# A nanobody at the surface of a polyketide cyclase

The starting design is a nanobody (VHH) that lies along a helix of its target, a bacterial polyketide cyclase, and extends CDR3 toward neighboring strands and loops.

Target sequence: MSIKVAITVKDSLEHVWECWTQPDHIKEWYHAADTWYVPSAESDFKEGGAFKTRMAAMDKSGAFDFAGTFTSIVKHERIAFTLDDGRKVLVKFEEDEDGINITEEFDAAPGQAPDAQQMGWQLILRSFKSYVEN

Starting nanobody: QVQLQESGGGLVQAGGSLRLSCAASGSISIFVAVGWYRQAPGKEREQVAGITSDDETMYADSVKGRFTISRDNDTVYLQMNSLKPEDTAVYYCAAFQPSKTEPFDLEIYWGQGTQVTVSS

In silico complex, binder last:
Amino acid sequence: MSIKVAITVKDSLEHVWECWTQPDHIKEWYHAADTWYVPSAESDFKEGGAFKTRMAAMDKSGAFDFAGTFTSIVKHERIAFTLDDGRKVLVKFEEDEDGINITEEFDAAPGQAPDAQQMGWQLILRSFKSYVEN
Amino acid sequence: QVQLQESGGGLVQAGGSLRLSCAASGSISIFVAVGWYRQAPGKEREQVAGITSDDETMYADSVKGRFTISRDNDTVYLQMNSLKPEDTAVYYCAAFQPSKTEPFDLEIYWGQGTQVTVSS
Repeated sequence: MSIKVAITVKDSLEHVWECWTQPDHIKEWYHAADTWYVPSAESDFKEGGAFKTRMAAMDKSGAFDFAGTFTSIVKHERIAFTLDDGRKVLVKFEEDEDGINITEEFDAAPGQAPDAQQMGWQLILRSFKSYVEN
Repeated sequence: QVQLQESGGGLVQAGGSLRLSCAASGSISIFVAVGWYRQAPGKEREQVAGITSDDETMYADSVKGRFTISRDNDTVYLQMNSLKPEDTAVYYCAAFQPSKTEPFDLEIYWGQGTQVTVSS
């Protein structure tokens, strides 16, 4: 079962792509809540390359690695990857009159409520929008 | 334990309006997001609207322009205008908090639901 989330970011496609793909930027926006942060991000940004974004709770209660392998990259259009647990993710970028439309479609994790996953991924997209536009 | 209570449901004629409220046992501001969901008989539950702690809103396409989500410190509201018979459902409030160990998977707290019935 796949879940979709989307957002529109009012900036240039070049800047949106840079902010989405560069680890120095990812460290600033990749969280669903201000109670989490990213102490490190690594990316071999090419097809077959690995990435790892480490997320940690501010109160030191937990840490999580979001990691996988890129399966397709088309500059300024789409990024696909497979997470280490086998879930597939497709990210698309489309420019129109309202800005850059970003969509994420991902396999749902088993054993967790789909509504909670959808809201969590949506909140990260909102963090991205805030980062880029401010 | 977080408890959510919906109110404001009822019977209304098509074209009418209702305002739903969702109150938490504490402040709503402790959640990163609050949403309204609905489930009609024989259908899967669907998101209707959501609001973040930064007051950014989300809407299902089926309700855009008719429904408005808002919040104050204690309560999240759903103003429902131009109601249609297909809006008939049990409406649920849901509140979301970050998980301690999985930042993508939020803790979700559901209300009991309030019935909205729109007659033709």

All structures and binding effects described here are computed, not measured. Numbering is sequential along each chain and follows no antibody scheme.

On the helix, binder Val32, Ala33, Met58, Phe96 and Leu106 cover the surface around target Met119 and Leu123. Salt bridges join binder Arg45 to target Asp115 and binder Glu56 to target Arg126. In CDR3, Pro103 and Phe104 settle against target Met55, Phe64 and nearby aromatic residues.

## p.Asp105Arg + p.Ile108Val

The complex bearing p.Asp105Arg + p.Ile108Val is predicted to be tighter than the starting one. Binder Arg105 rests against target Gln112 without the aspartate's hydrogen bond, and shortening residue 108 moves its contact from target Asp115 to Ala116. Binder Phe96 and Trp110 now meet that aspartate. Removing a negative charge may suit this acidic neighborhood, though neither substitution is tested alone. The variant becomes the running best.

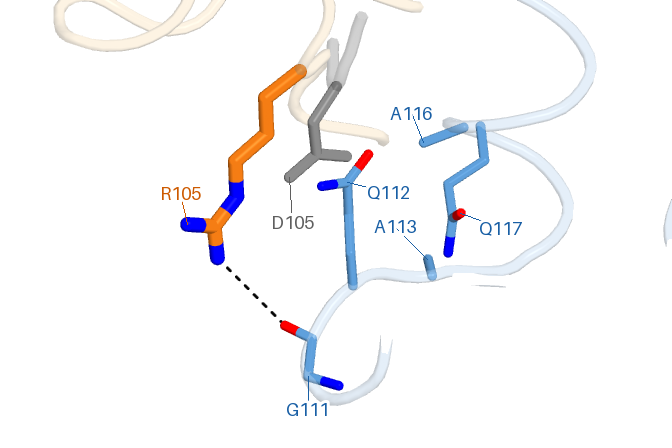
Binder p.Asp105Arg near target Gln112 and Gln117, with the old side chain gray, the new one orange and target residues blue. Each close-up shows one of several predicted models, with close polar atoms joined by dashes; the text follows the consensus of the predictions, so the two can differ.

## p.Thr101Gly + p.Phe104Gly

The variant p.Thr101Gly + p.Phe104Gly is classed as affinity-enhancing in prediction. Binder residue 101 has no lasting contact in either form. Phe104 lay against target Met55 and Phe64, whereas glycine only grazes target Trp36 and Met55. Binder Pro98 gains contact with target Trp36, and binder Pro103 with target Gly62 and Ala63, suggesting that a more flexible loop settles better. Both glycines carry forward.

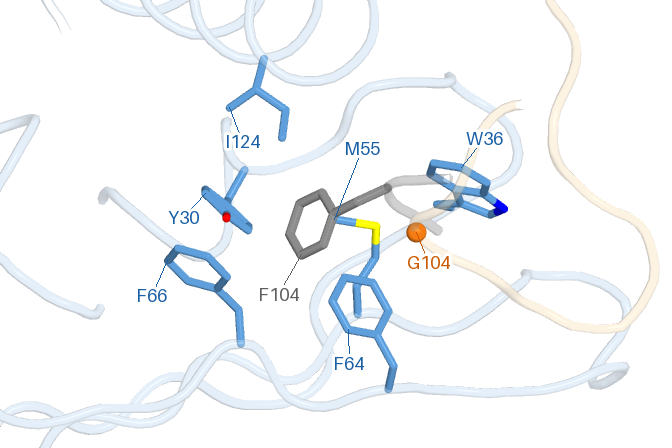
Binder p.Phe104Gly among target Trp36, Met55 and Phe64.

## p.Ile28Leu + p.Pro98Glu

The pair p.Ile28Leu + p.Pro98Glu is expected to weaken binding. Binder residue 28 stays off the interface. Glu98 trades proline's packing on target Trp36 for hydrogen bonds to target Thr35 and Trp36, while binder Leu106 leaves that tryptophan. New hydrogen bonds thus guarantee no net gain, and the running best stands.

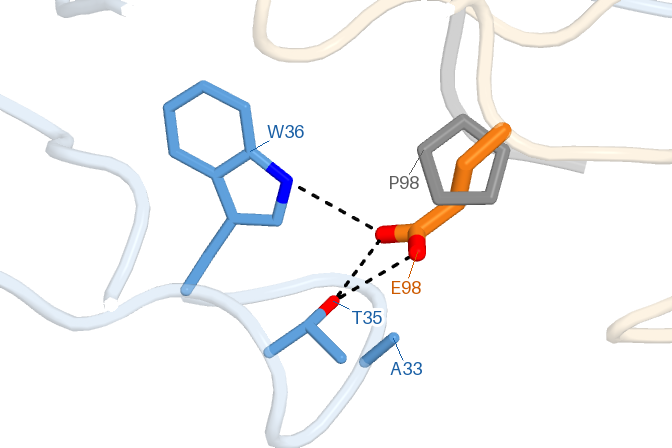
Binder p.Pro98Glu beside target Ala33, Thr35 and Trp36.

## p.Glu56Ala + p.Phe96Val

With p.Glu56Ala + p.Phe96Val, the modelled complex is far looser than with the running best. Alanine forfeits the salt bridge to target Arg126. Binder Phe96 spanned target Asp115, Ala116 and Met119, but valine reaches only the methionine, and the nanobody shifts. Either truncation could undermine its seat on the helix, and neither is kept.

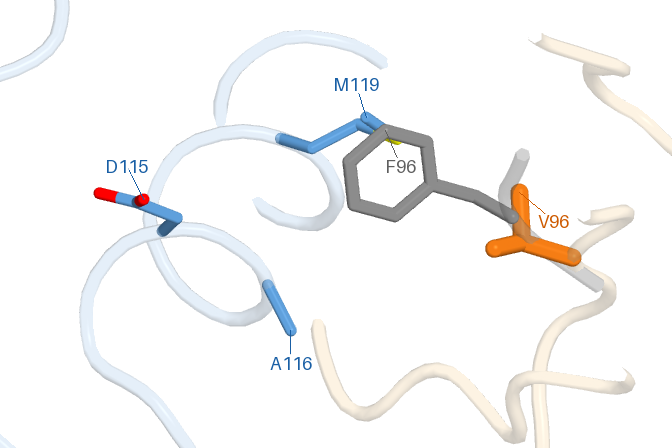
Binder p.Phe96Val facing target Asp115, Ala116 and Met119.

## p.Phe96Tyr + p.Arg105His

The predicted classification of p.Phe96Tyr + p.Arg105His is strongly affinity-reducing, and the pair is dropped. Binder Phe96 previously touched the target helix, and Arg105 touched target Gln112. The variant cannot be placed reliably, so no new contacts are available to explain the result.

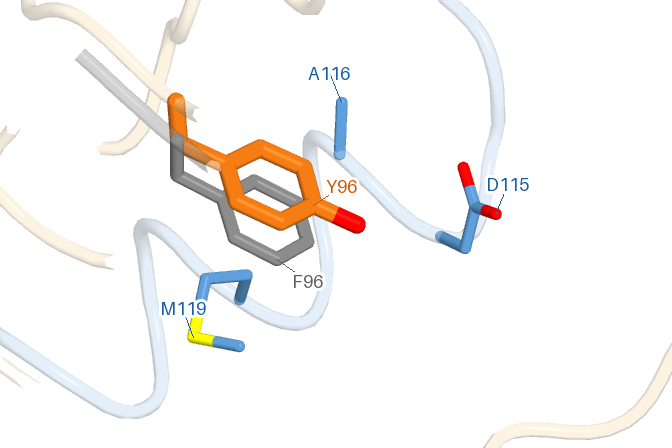
Binder p.Phe96Tyr with target Asp115, Ala116 and Met119.

## p.Pro103Ser + p.Leu106Phe

Together, p.Pro103Ser + p.Leu106Phe are expected to weaken binding greatly. Serine exchanges proline's contacts with target Trp36, Gly62 and Ala63 for target Phe64. Binder Phe106 keeps target Gly120 but leaves target Trp36 and Met119 for Ala32 and Leu123. Proline's rigidity, leucine's shape or both may matter, and the running best retains them.

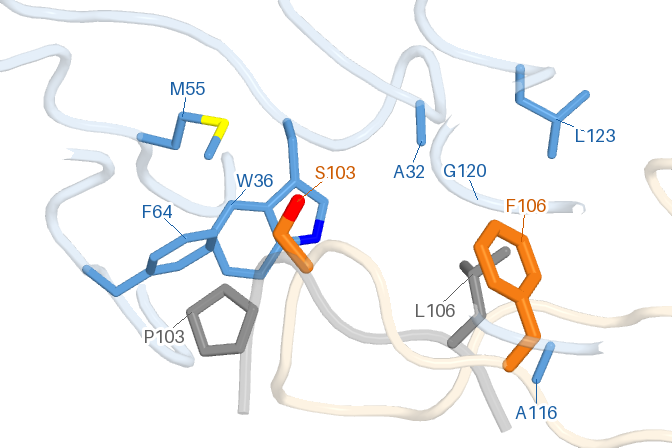
Binder p.Pro103Ser + p.Leu106Phe near target Ala32, Trp36, Phe64 and Leu123.

## p.Pro103Trp + p.Arg105Val

The complex carrying p.Pro103Trp + p.Arg105Val is predicted to be much looser. Binder residue 105 still meets target Gln112, but tryptophan loses proline's contacts and merely brushes target Phe64. The nanobody moves, separating its Val32 from target Leu123, perhaps because the bulky ring fits poorly. The variant is discarded.

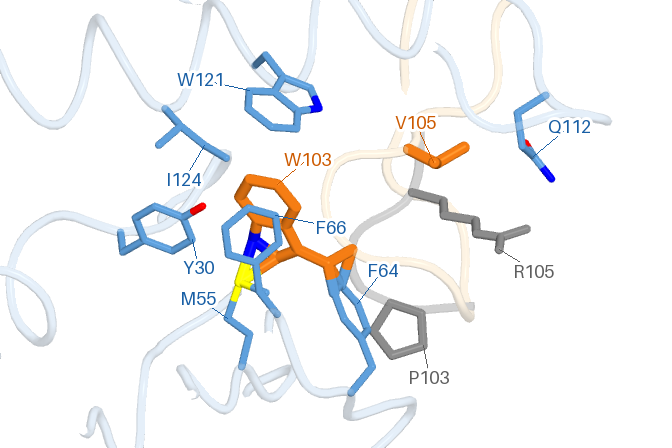
Binder p.Pro103Trp + p.Arg105Val near target Phe64 and Gln112, with the old binder overlaid on the new pose.

## p.Pro98Val + p.Pro103Leu + p.Leu106Phe

Computation classes p.Pro98Val + p.Pro103Leu + p.Leu106Phe as strongly affinity-reducing. Binder Val98 preserves contact with target Trp36, but residues 103 and 106 both lose it. In a shifted pose, Leu103 meets target Phe64 and Phe106 leaves target Met119. Hydrophobicity alone appears insufficient here, and none of these substitutions is retained.

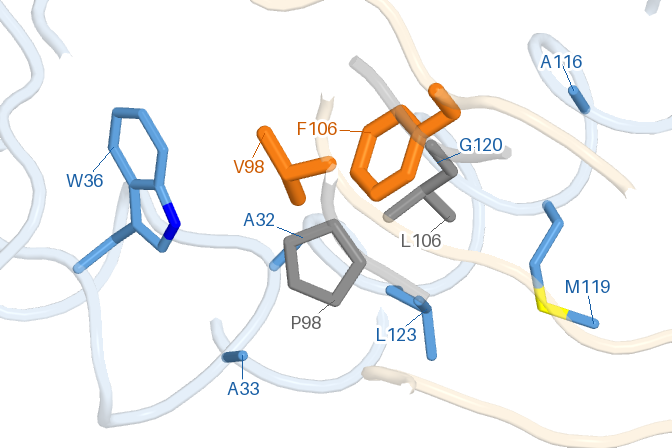
Binder p.Pro98Val + p.Leu106Phe around target Ala32, Trp36 and Met119.

## p.Gly104Ile + p.Arg105Ala

Weaker binding is expected from p.Gly104Ile + p.Arg105Ala. Where glycine made little contact, isoleucine enters a pocket of target Tyr30, Met55, Phe66, Trp121 and Ile124. Alanine, however, scarcely reaches target Gln112, and binder Pro98 leaves target Trp36. Filling the pocket apparently fails to repay the losses, so the running best is unchanged.

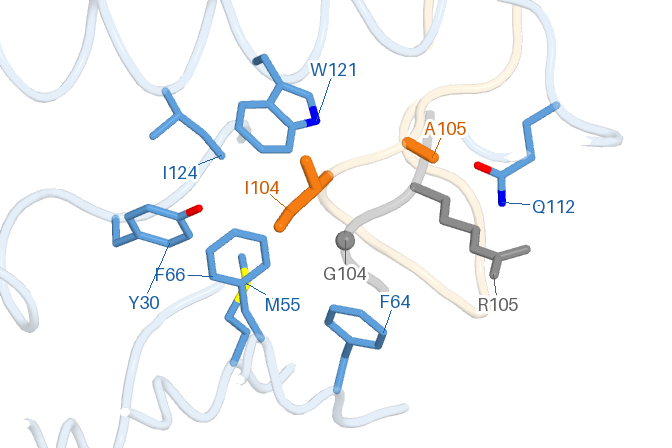
Binder p.Gly104Ile + p.Arg105Ala with target Tyr30, Phe66, Gln112 and Trp121.

## p.Thr57Val + p.Val108Tyr

The binder bearing p.Thr57Val + p.Val108Tyr is predicted to form a far looser complex. Residue 57 loses its backbone hydrogen bond to target Arg126, and tyrosine finds no replacement for valine's contact with target Ala116. The pose changes, breaking the salt bridge between binder Arg45 and target Asp115. Tyrosine may be too large for this edge. The pair is set aside.

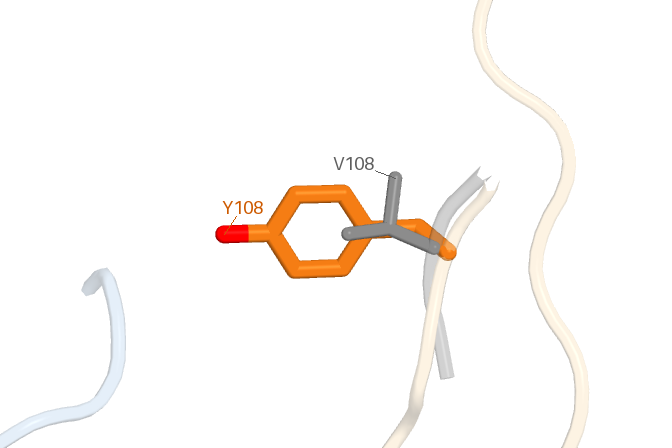
Binder p.Val108Tyr, with the old binder overlaid on the new pose and no target residue near enough to draw.

## p.Pro98Phe + p.Leu106Val

The variant p.Pro98Phe + p.Leu106Val is computed to be strongly affinity-reducing and is not kept. Binder Phe98 adds target Ala32 and Ala33 to its contact with Trp36. Binder Val106 touches target Ala116, giving up leucine's hold on target Trp36, Met119 and Gly120. The shorter side chain plausibly cannot bridge loop and helix.

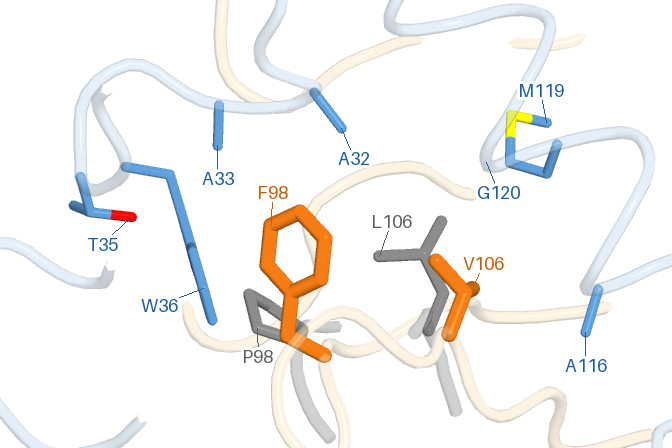
Binder p.Pro98Phe + p.Leu106Val beside target Ala33, Trp36, Ala116 and Met119.

## p.Phe96Trp + p.Pro98His

The combination p.Phe96Trp + p.Pro98His is expected to weaken binding severely. It replaces the binder residues lying on target Met119 and Trp36, respectively. No dependable pose emerges, so crowding by tryptophan remains a conjecture. The running best stays.

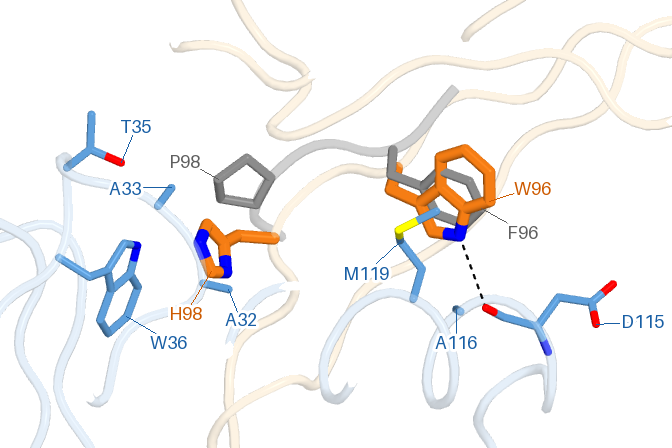
Binder p.Phe96Trp + p.Pro98His with target Trp36, Asp115 and Met119.

## p.Thr57Tyr + p.Arg105Met

A much looser complex is predicted for p.Thr57Tyr + p.Arg105Met, which is dropped. Binder Tyr57 only skims target Arg126, without the backbone hydrogen bond, while Met105 maintains contact with target Gln112. Binder Pro103 and Leu106 lose target Ala63 and Trp36, respectively. These modest changes do not readily explain so large an effect.

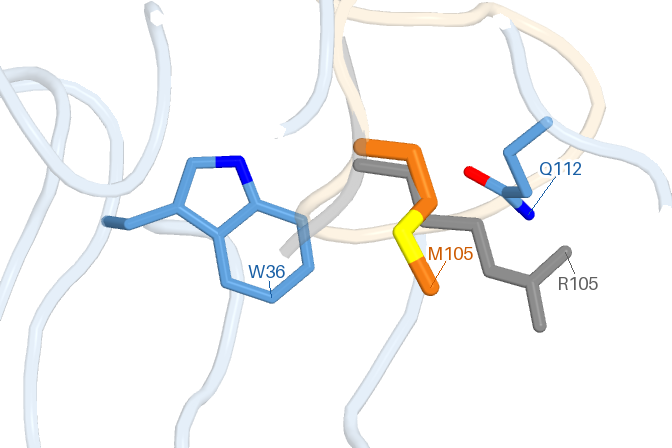
Binder p.Arg105Met with target Trp36 and Gln112.

## p.Phe96Leu + p.Pro98Ser

Prediction places p.Phe96Leu + p.Pro98Ser in the strongly affinity-reducing class. The binder loses an aromatic ring from the target helix and a proline from beside target Trp36. Without a trustworthy pose the cause is unresolved, and neither substitution carries forward.

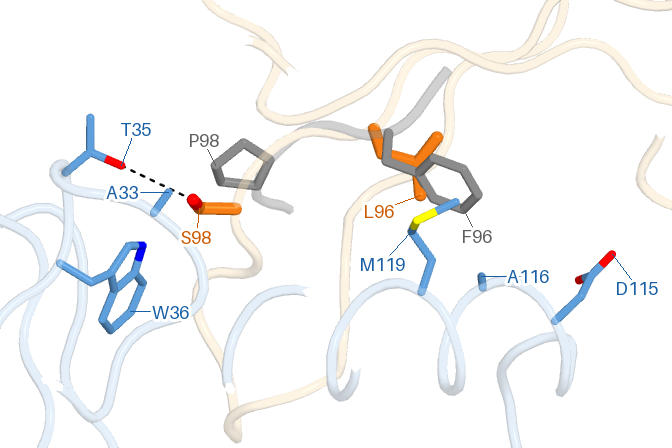
Binder p.Phe96Leu + p.Pro98Ser near target Trp36, Ala116 and Met119.

## p.Thr57Leu + p.Pro98Glu + p.Ser99Ile

The set p.Thr57Leu + p.Pro98Glu + p.Ser99Ile is expected to improve binding and becomes the running best. Binder Glu98 leaves target Trp36 to hydrogen-bond and pack with target Thr35. Leu57 loses the backbone bond to target Arg126, and Ile99, like the serine, has no persistent contact. Binder Lys100 gains target Ser61, and binder Pro103 gains target Phe64. Because p.Pro98Glu also occurs in a poorer variant, the benefit may depend on how the whole loop settles.

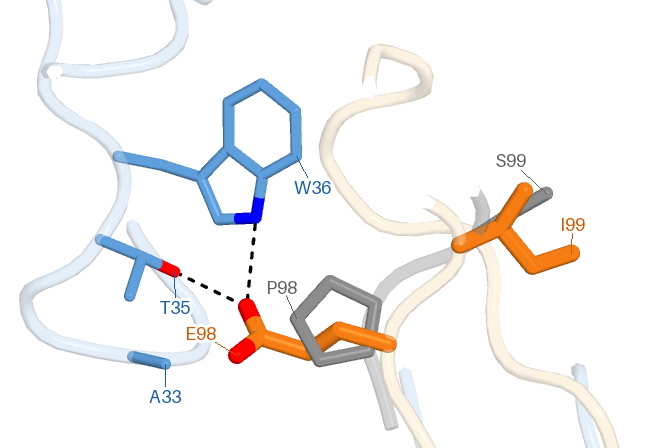
Binder p.Pro98Glu + p.Ser99Ile beside target Ala33, Thr35 and Trp36.

## The resulting design

The overall best carries p.Thr57Leu + p.Pro98Glu + p.Ser99Ile + p.Thr101Gly + p.Phe104Gly + p.Asp105Arg + p.Ile108Val. It is predicted to bind far better than the start, with a confidently modelled interface.

Final sequence: QVQLQESGGGLVQAGGSLRLSCAASGSISIFVAVGWYRQAPGKEREQVAGITSDDELMYADSVKGRFTISRDNDTVYLQMNSLKPEDTAVYYCAAFQEIKGEPGRLEVYWGQGTQVTVSS

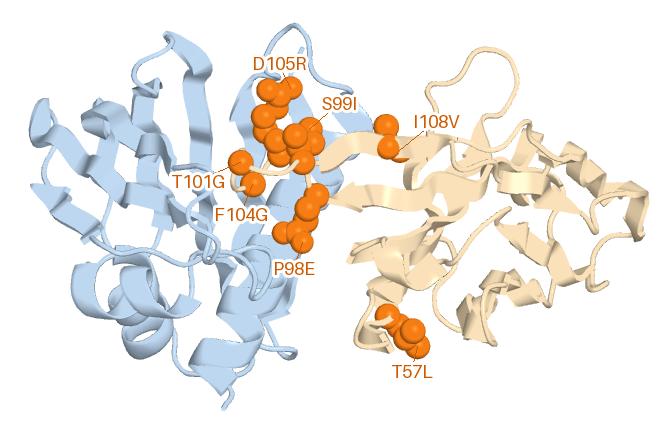
The final complex, with the target pale blue, the binder pale orange and side chains that differ from the start as orange spheres.

## What the target asks of a binder

On the helix, the predictions favor binder Phe96 and Leu106 against target Met119, and a compact Val108 against target Ala116. Complementary charges flank this patch, with binder Arg45 at target Asp115 and binder Glu56 near target Arg126.

Further along CDR3, they favor Pro103 against target Trp36, Met55 and Phe64, with glycines at 101 and 104. Polar contacts complete the rim: binder Glu98 with target Thr35, binder Lys100 with target Asp59, and binder Arg105 with target Gln112.

They disfavor variants that replace binder Phe96, Pro103 or Leu106, or put a large ring at 108, although every such substitution comes with others. A well-seated loop appears to count for more than added hydrophobic bulk.